# Interface edits in a nanobody designed against a Streptomyces thioredoxin

The target was thioredoxin from an unclassified Streptomyces.

Target sequence: MALLTVTDVSFDTEVLHASGPVALLFWAEWAGAAKLVRAHLETVSDEYADRLTPAVLDIDQNPGTLPRYEETAIPVLMFFRDGAVAGKRVGAQSEGQIREFLDSLL

Starting nanobody (VHH), numbered sequentially along the chain: QVQLVESGGGLVQAGGSLRLSCAASRSISSIWYVGWYRQAPGKQRELVADIIPRYPPDYADSVKGRFTIARDNAKNTAYLQMNSLKPEDTAVYYCNAILASENLEELWGQGTQVTVSS

The predicted pose of the binder on its target:
């Protein structure tokens, strides 16, 4: 399933003011672990299409958002609900770990 | 404790070929991610090629058509075939792998020098 592409400009509207939960992955092309998590999120997201919006933000093109949350490393998968971070996972994640993360927050 | 070991680097004349190998220091069950990176003196490390499950191999624009990444899951080994080498390919090449384990262990090799003379 295609992931929503979020930018520094669209973050407030598409994530903070979204009507439902957003699972946002911070990633970059040069980070193997981040690319792996992106692929896993794409696979898993079909199971959640009606309960959350799966999304990605490329930190090279959009360097302004991740620092707002005091994170300096990628990958980071953040779960947003009602404009706030309800949970996060740092580092490589399997499909199963992503499912556990999302299920625990939905 | 588990390490990746690169081999196959060395000195080669421009236009030549090298095949890099990357093997785990002990047996491992499977590899979810394999990537080759390189770092030239005074430059940042860059992605050269990688393989992710369900996706075709990916390559940096600078190496497309010249380099081929492959993996042999039975031998827990990854390869980078480098053809038509140029002096600008001179760098230390690193292998990176992420294992299909509950901890998603990430491994890096120590690097192998590739030097391409004009």
């Amino acid at each position: 399933m295609a992931l929503l592409t979020v930018t520094d400009v669209s973050f407030d509207t598409e994530v903070l003011h979204a009507s439902g939960p957003v699972a946002l992955l911070f990633w970059a092309e040069w980070a193997g672990a981040a690319k792996l998590v992106r692929a896993h999120l794409e696979t898993v997201s079909d199971e959640y299409a009606d309960r959350l919006t799966p999304a990605v933000l490329d930190i090279d093109q959009n360097p302004g958002t991740l620092p707002r949350y005091e994170e300096t490393a990628i990958p980071v998968l953040m779960f947003f609900r009602d404009g706030a971070v309800a949970g996060k996972r740092v580092g490589a994640q399997s499909e199963g770990q992503i499912r556990e993360f999302l299920d625990s927050l939905l | 404790q588990v390490q990746l070991v690169e081999s196959g680097g060395g000195l080669v004349q421009a236009g030549g070929s090298l095949r890099l190998s990357c093997a785990a220091s002990r047996s491992i069950s499977s590899i979810w991610y394999v990537g080759w990176y390189r770092q030239a003196p005074g430059k940042q490390r860059e992605l050269v090629a990688d393989i992710i499950p369900r996706y075709p191999p990916d390559y940096a624009d600078s190496v497309k058509g010249r380099f081929t990444i492959a993996r042999d899951n039975a031998k827990n080994t990854a390869y980078l075939q480098m053809n038509s080498l140029k002096p600008e390919d001179t760098a230390v090449y690193y292998c990176n792998a992420i294992l299909a384990s509950e901890n998603l262990e990430e491994l890096w090799g120590q690097g192998t020098q590739v030097t391409v003379s004009s």

All structures and changes in binding were predicted computationally, and none was confirmed by measurement.

## Design 1: Gly54, Arg56 and Leu98

With glycine in place of Arg54, arginine in place of Pro56 and leucine in place of Ile98, the binder was predicted to form a far less stable complex than the starting design. In CDR2, Arg54 had formed a hydrogen bond with target Thr43 and a salt bridge with target Glu95, while Pro56 had no consistent contact. Ile98 in CDR3 had rested against target Ala33 and Leu36. The variant could not be placed reliably, leaving the cause unresolved, and the starting design remained the running best.

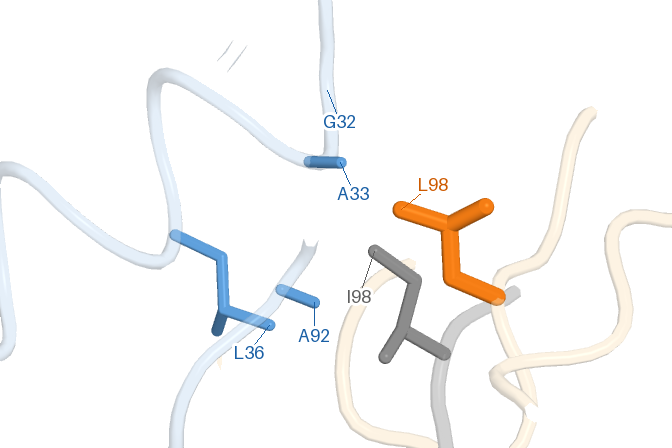
Leucine (orange) in place of Ile98 (gray), with target Gly32, Ala33, Leu36 and Ala92 in blue. Here and below, any dashes link polar atoms that lie close in one sampled model; the description keeps to bonds found in a majority of the models.

## Design 2: Glu32

Relative to the running best, glutamate in place of Trp32 strengthened the predicted association. The CDR1 tryptophan had lain against target Leu36 and His40. Glutamate kept the first contact and hydrogen-bonded to the histidine, suggesting that a polar partner suited the imidazole better than a bulky ring did. Binder Tyr55 also gained packing against target Glu42. The edit was carried forward.

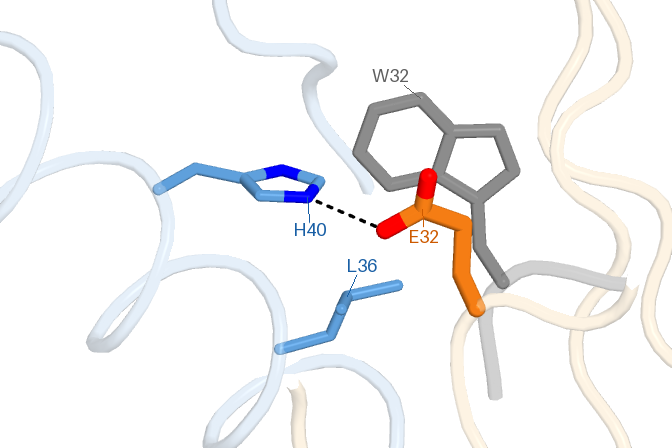
Glutamate in place of Trp32, beside target Leu36 and His40.

## Design 3: Arg55, Tyr98 and Tyr102

With arginine in place of Tyr55 and tyrosine in place of both Ile98 and Glu102, predicted affinity rose above that of the running best. In CDR2, Arg55 replaced a hydrogen bond to target Glu42 with a salt bridge, and hydrogen-bonded to target Thr43 and the Ala39 backbone. In CDR3, Tyr98 retained target Ala33 and Leu36 while reaching Ala92.

Glu102 had only grazed target Gln97, whereas Tyr102 lay against target Gly96 and Gln97, made backbone hydrogen bonds with Ser94 and Gln97, and hydrogen-bonded to Glu100. Better charge matching and wider aromatic coverage probably helped, although no edit was isolated. All three were retained.

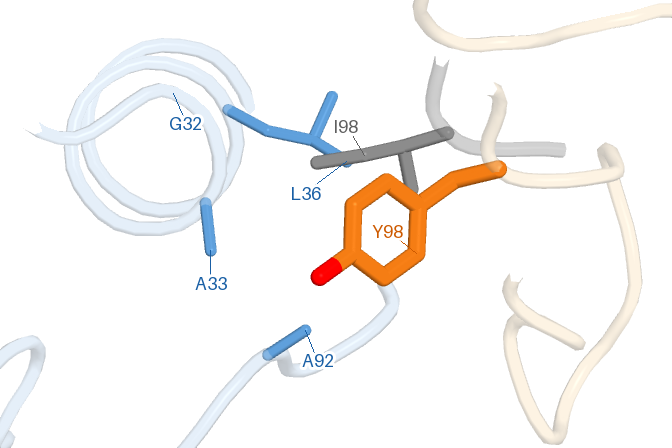
Tyrosine in place of Ile98, with target Gly32, Ala33, Leu36 and Ala92.

## Design 4: Pro50 and Ile104

Proline in place of Asp50 was evaluated with isoleucine in place of Leu104. This binder was predicted to bind far more weakly than the running best. Asp50 in CDR2 had formed a salt bridge with target Lys35, and Leu104 in CDR3 had nestled among target Leu36, His40, Ala92, Gln93 and Ser94. Proline removed the charge and isoleucine moved the side-chain branch, so either could have hurt, but no dependable model of the complex emerged.

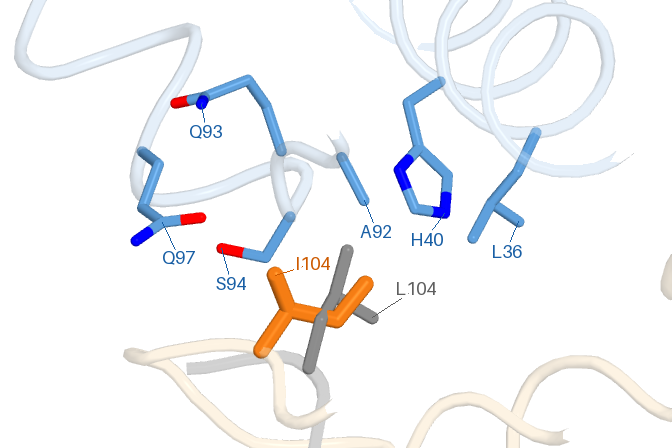
Isoleucine in place of Leu104, among target Leu36, His40, Ala92, Gln93 and Ser94.

## Design 5: Phe33 and Tyr52

Modelled engagement of the target by the variant with phenylalanine in place of Tyr33 and tyrosine in place of Ile52 waned. Phe33 in CDR1 preserved the contacts with target Gly32 and Leu36. In CDR2, Tyr52 kept target Ala39 but exchanged Leu36 for Lys35, against which binder Asp58 no longer packed. The larger ring may have crowded that lysine, though a cost from the lost Tyr33 hydroxyl could not be excluded.

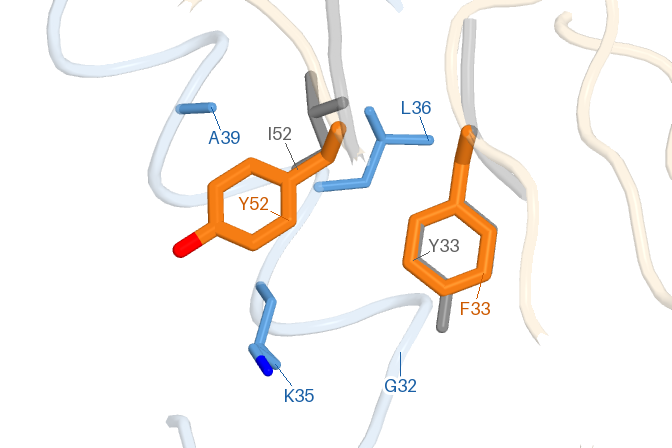
Tyrosine in place of Ile52 and phenylalanine in place of Tyr33, near target Gly32, Lys35, Leu36 and Ala39.

## Design 6: Tyr52, Val98 and Asn102

With tyrosine in place of Ile52, valine in place of Tyr98 and asparagine in place of Tyr102, the binder was expected to hold the target far less well than the running best did. Val98 fell short of target Ala92, Asn102 kept none of the tyrosine's contacts, and the binder shifted. New interactions, including a hydrogen bond from Tyr52 to target Lys35, apparently did not compensate.

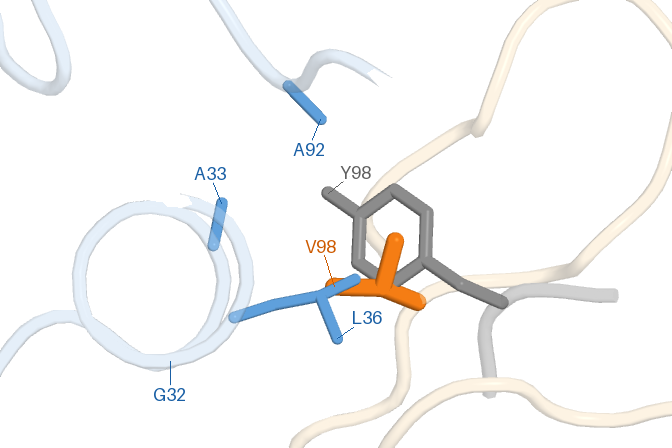
Valine in place of Tyr98, with target Gly32, Ala33, Leu36 and Ala92.

## Design 7: Ile34

When the binder acquired isoleucine in place of Val34, the complex was predicted to be about as stable as before. Neither side chain at this CDR1 position touched the target consistently, so the extra carbon presumably had little to offer. The edit was not retained.

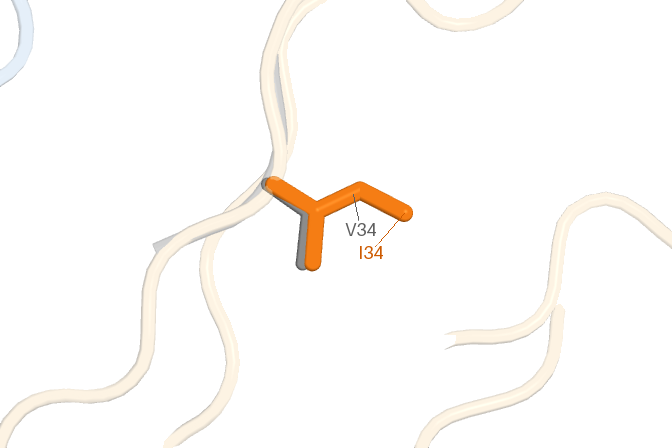
Isoleucine in place of Val34, with no target residue close enough to draw.

## Design 8: Val31 and Gly54

Relative to the running best, valine in place of Ile31 and glycine in place of Arg54 strengthened the computed association. Neither position 31 in CDR1 nor position 54 in CDR2 held a lasting contact before or after, Arg54 having already lost its original partners. Binder Ile52 ceased to touch target Ala39. The contacts did not explain the gain, but both edits were carried forward.

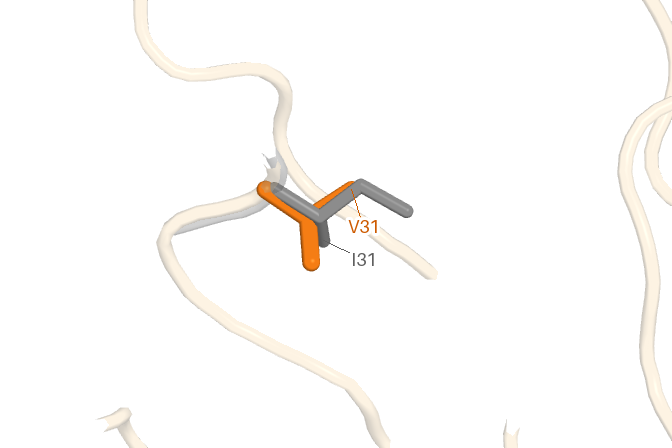
Valine in place of Ile31, with no target residue near enough to show.

## Design 9: Tyr101

With tyrosine in place of Ser101, predicted affinity fell below that of the running best. This CDR3 serine had brushed target Ser94, and tyrosine found no stable partner. Neighbouring Tyr102 lost its contacts with target Gly96 and Gln97, suggesting that the added bulk disturbed the loop, despite gains that included a hydrogen bond from binder Asn103 to target Gln97.

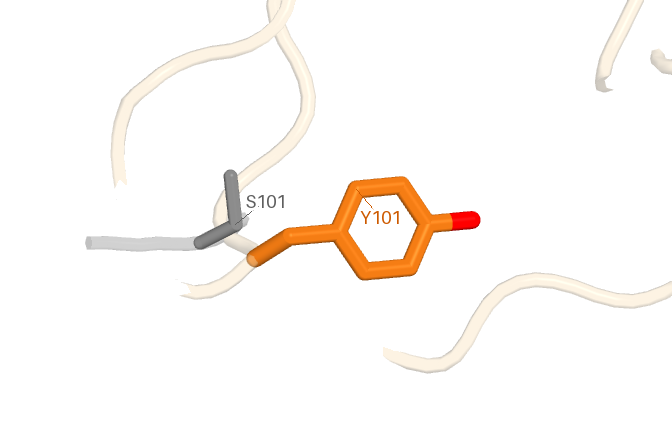
Tyrosine in place of Ser101, with no target residue within drawing range.

## Design 10: Asn50 and Asn98

Asparagine was evaluated in place of both Asp50 and Tyr98. This binder was predicted to bind far more weakly than the running best, and its position on the target was uncertain. A neutral amide could neither reproduce the salt bridge to target Lys35 nor match an aromatic ring over target Ala33, Leu36 and Ala92. Either loss might have been responsible.

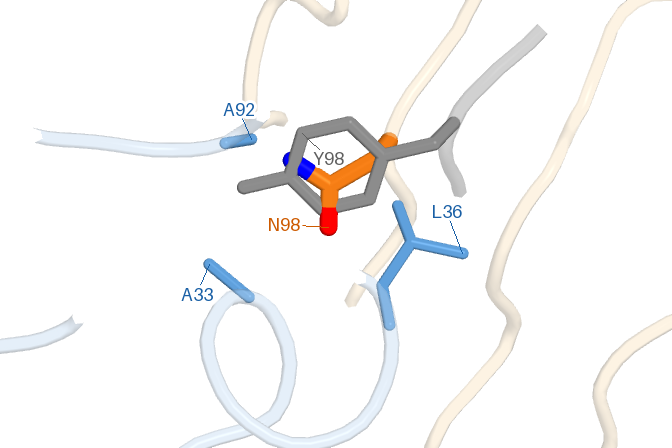
Asparagine in place of Tyr98, with target Ala33, Leu36 and Ala92.

## Design 11: Glu98 and Arg104

For the variant with glutamate in place of Tyr98 and arginine in place of Leu104, predicted engagement of the target dropped sharply. Both original residues had covered target Leu36 and Ala92. Burying charges against this nonpolar patch would probably have been costly, although no trustworthy binding arrangement was obtained.

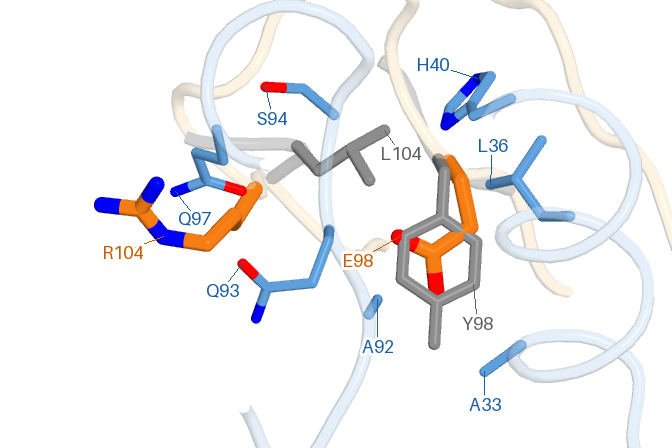
Arginine in place of Leu104 and glutamate in place of Tyr98, overlaid on the earlier design's pose near target Ala33, Leu36, His40 and Ala92.

## Design 12: Val98

With valine in place of the binder's Tyr98, the target was expected to be bound far less well than by the running best. Valine still touched target Ala33 and Leu36 but missed Ala92. Although some contacts formed elsewhere, hydrogen bonds from binder Glu32 to target His40 and from binder Tyr102 to target Ser94 disappeared. This lone edit suggested that hydrophobicity was insufficient here, and that the tyrosine's reach helped seat the wider interface.

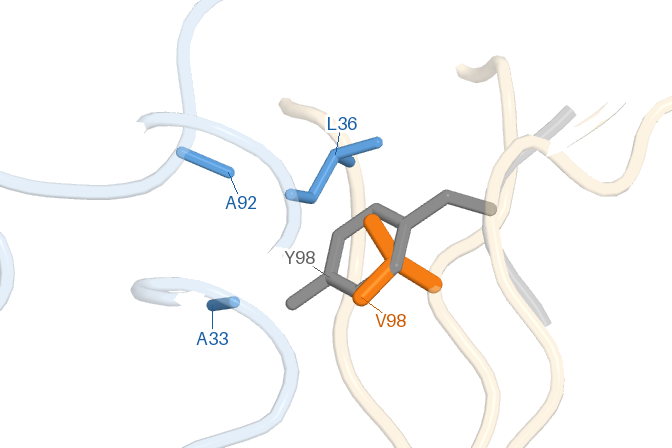
Valine in place of Tyr98, beside target Ala33, Leu36 and Ala92.

## Design 13: Trp52, Asn55 and His102

When the binder acquired tryptophan in place of Ile52, asparagine in place of Arg55 and histidine in place of Tyr102, the modelled complex became far less stable. Trp52 contacted target Lys35 instead of Leu36, and the short, neutral Asn55 lost target Ala39 and the Glu42 salt bridge. His102 retained target Ser94, Gly96 and Glu100 but released Gln97. The effects of these losses could not be separated.

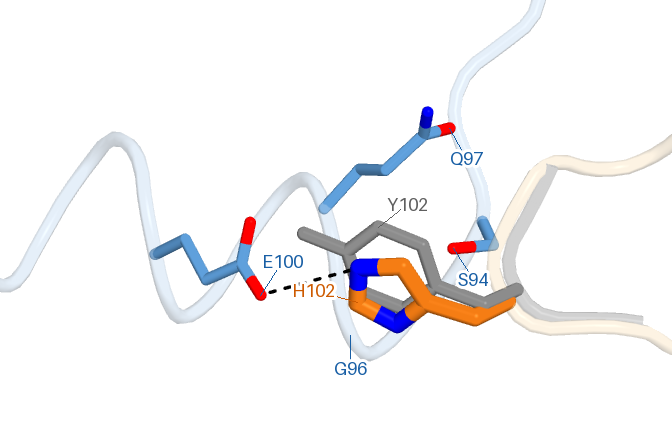
Histidine in place of Tyr102, with target Ser94, Gly96, Gln97 and Glu100.

## Design 14: Tyr55

Relative to the running best, tyrosine in place of Arg55 left the predicted association essentially unaltered. The restored tyrosine kept target Ala39 and met Glu42 through a hydrogen bond instead of a salt bridge, while binder Ile52 gained contact with target Lys35 and Ala39. A positive charge therefore seemed dispensable here. The running best kept Arg55.

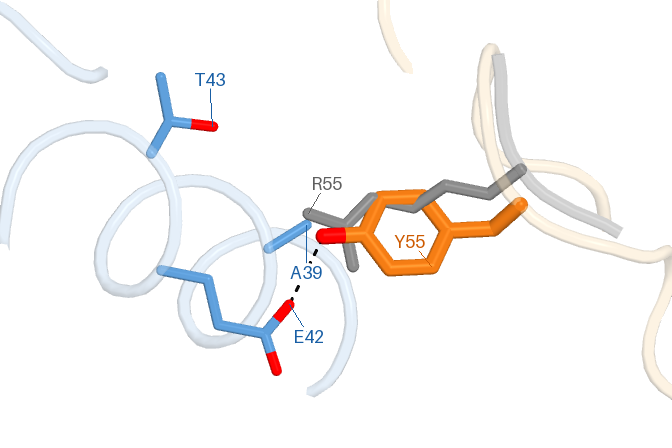
Tyrosine in place of Arg55, beside target Ala39, Glu42 and Thr43.

## Design 15: Glu50 and Trp102

With glutamate in place of Asp50 and tryptophan in place of Tyr102, computed affinity decreased from that of the running best. Glu50 preserved the salt bridge to target Lys35. Trp102 kept the backbone hydrogen bonds and packing but lay against target Glu100 without hydrogen-bonding to it. The missing hydroxyl or the longer acid at position 50 might have accounted for the decline.

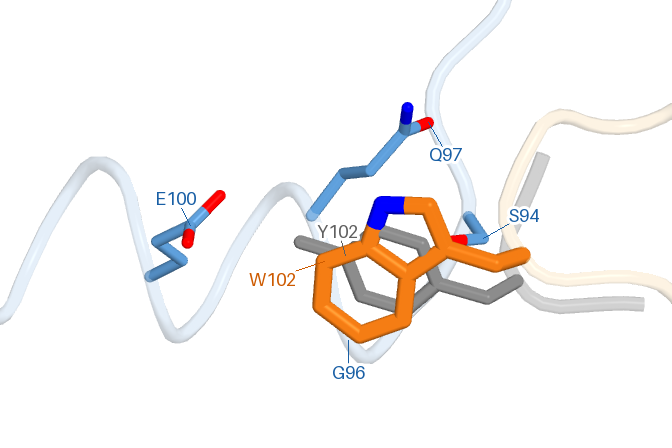
Tryptophan in place of Tyr102, with target Ser94, Gly96, Gln97 and Glu100.

## Design 16: Asn58, Arg101 and Arg102

Asparagine in place of Asp58 was evaluated with arginine in place of both Ser101 and Tyr102. Predicted binding was far weaker than for the running best. In CDR2, Asn58 removed a like-charge approach to target Glu29 but also the salt bridge to target Lys35. Neither arginine settled on the target, so the Tyr102 contacts vanished too. These losses probably outweighed any relief of repulsion.

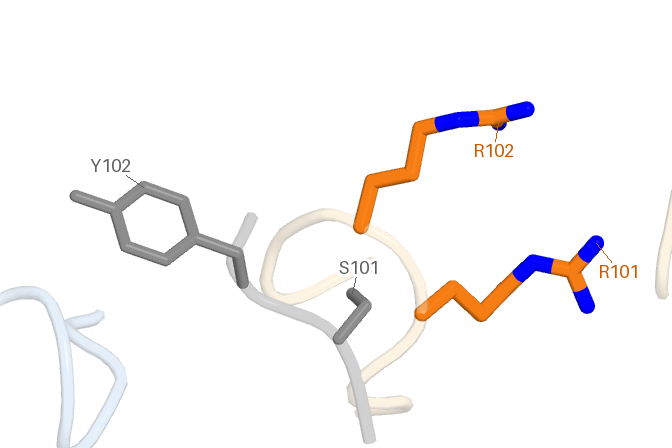
Arginine in place of Tyr102 and Ser101, with the old binder overlaid on the new pose and no target residue close enough to draw.

## Design 17: Tyr32, Asp102 and Ile104

For the variant with tyrosine in place of Glu32, aspartate in place of Tyr102 and isoleucine in place of Leu104, modelled engagement waned greatly. Tyr32 touched target Leu36 and His40 but lacked the hydrogen bond to the histidine. Asp102 made no lasting contact, perhaps being too short or repelled by target Glu100. Ile104 retained only target Ala92 and Gln93. Any of the edits could have contributed.

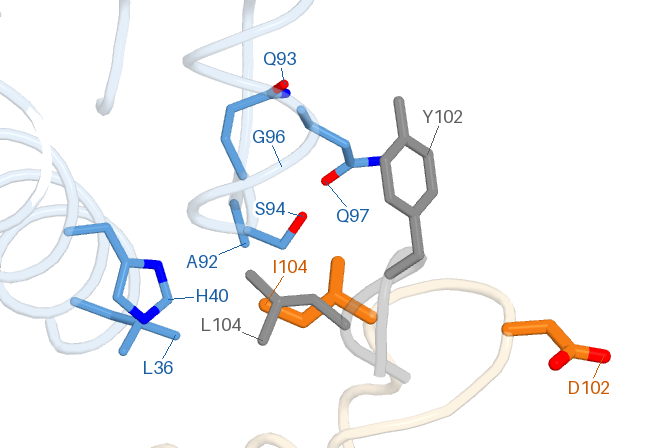
Isoleucine in place of Leu104 and aspartate in place of Tyr102, near target Leu36, His40, Ala92, Gln93, Ser94, Gly96 and Gln97.

## Design 18: Leu98 and Ser104

With leucine in place of Tyr98 and serine in place of Leu104, the binder was expected to hold the target far less well than the running best did. Leu98 reached target Ala33 and Leu36 but not Ala92, which was the only partner left to Ser104. Binder Tyr102 also lost target Ser94 and Gly96. The smaller side chains probably left this surface underfilled.

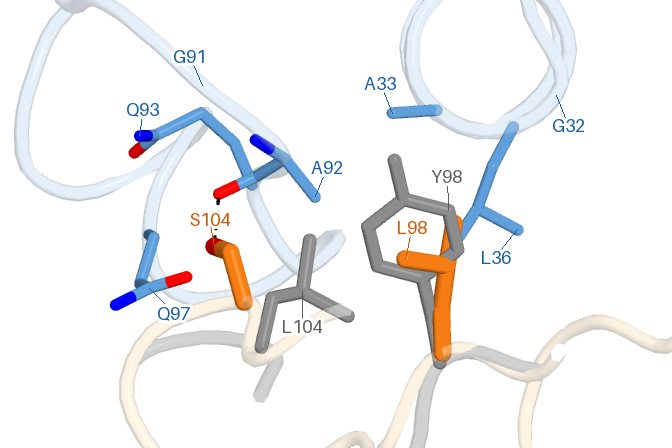
Serine in place of Leu104 and leucine in place of Tyr98, with the old binder overlaid on the new pose near target Ala33, Leu36, Ala92 and Gln93.

## The final design

Design 8 was the best overall and was predicted to bind far better than the starting nanobody. It carried Val31, Glu32, Gly54, Arg55, Tyr98 and Tyr102.

Final sequence: QVQLVESGGGLVQAGGSLRLSCAASRSISSVEYVGWYRQAPGKQRELVADIIPGRPPDYADSVKGRFTIARDNAKNTAYLQMNSLKPEDTAVYYCNAYLASYNLEELWGQGTQVTVSS

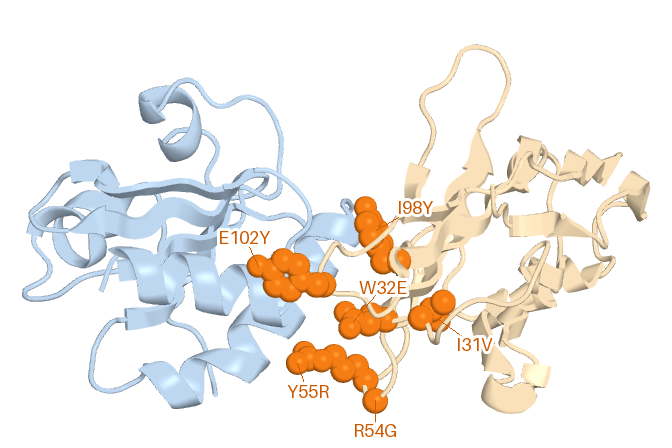
The final complex, with the target in pale blue, the binder in pale orange and side chains differing from the start as orange spheres.

## What the predictions favored

In CDR3, the predictions favored large, uncharged side chains over target Ala33, Leu36 and Ala92. Binder Tyr98 had the clearest support, since valine alone was very costly. Leu104 spanned target Leu36, His40 and Ala92 to Ser94, while binder Tyr102 offered a ring to target Gly96 and Gln97 and a hydrogen bond to Glu100. Every design replacing Leu104 or Tyr102 fared worse, though always alongside other edits.

Around this core, the predictions favored matched polar partners: glutamate at binder position 32 for target His40, and either arginine or tyrosine at 55 for target Glu42. They also supported keeping binder Asp50 and Asp58 beside target Lys35 and the compact Ile52 against target Leu36, although none of these was varied alone. Binder Tyr33 and framework Tyr37 met target Gly32, and framework Leu47 covered target Trp30.

The predictions disfavored designs with smaller or charged residues at binder positions 98 and 104, bulky rings at 52 or 101, or no acid at 50 or 58.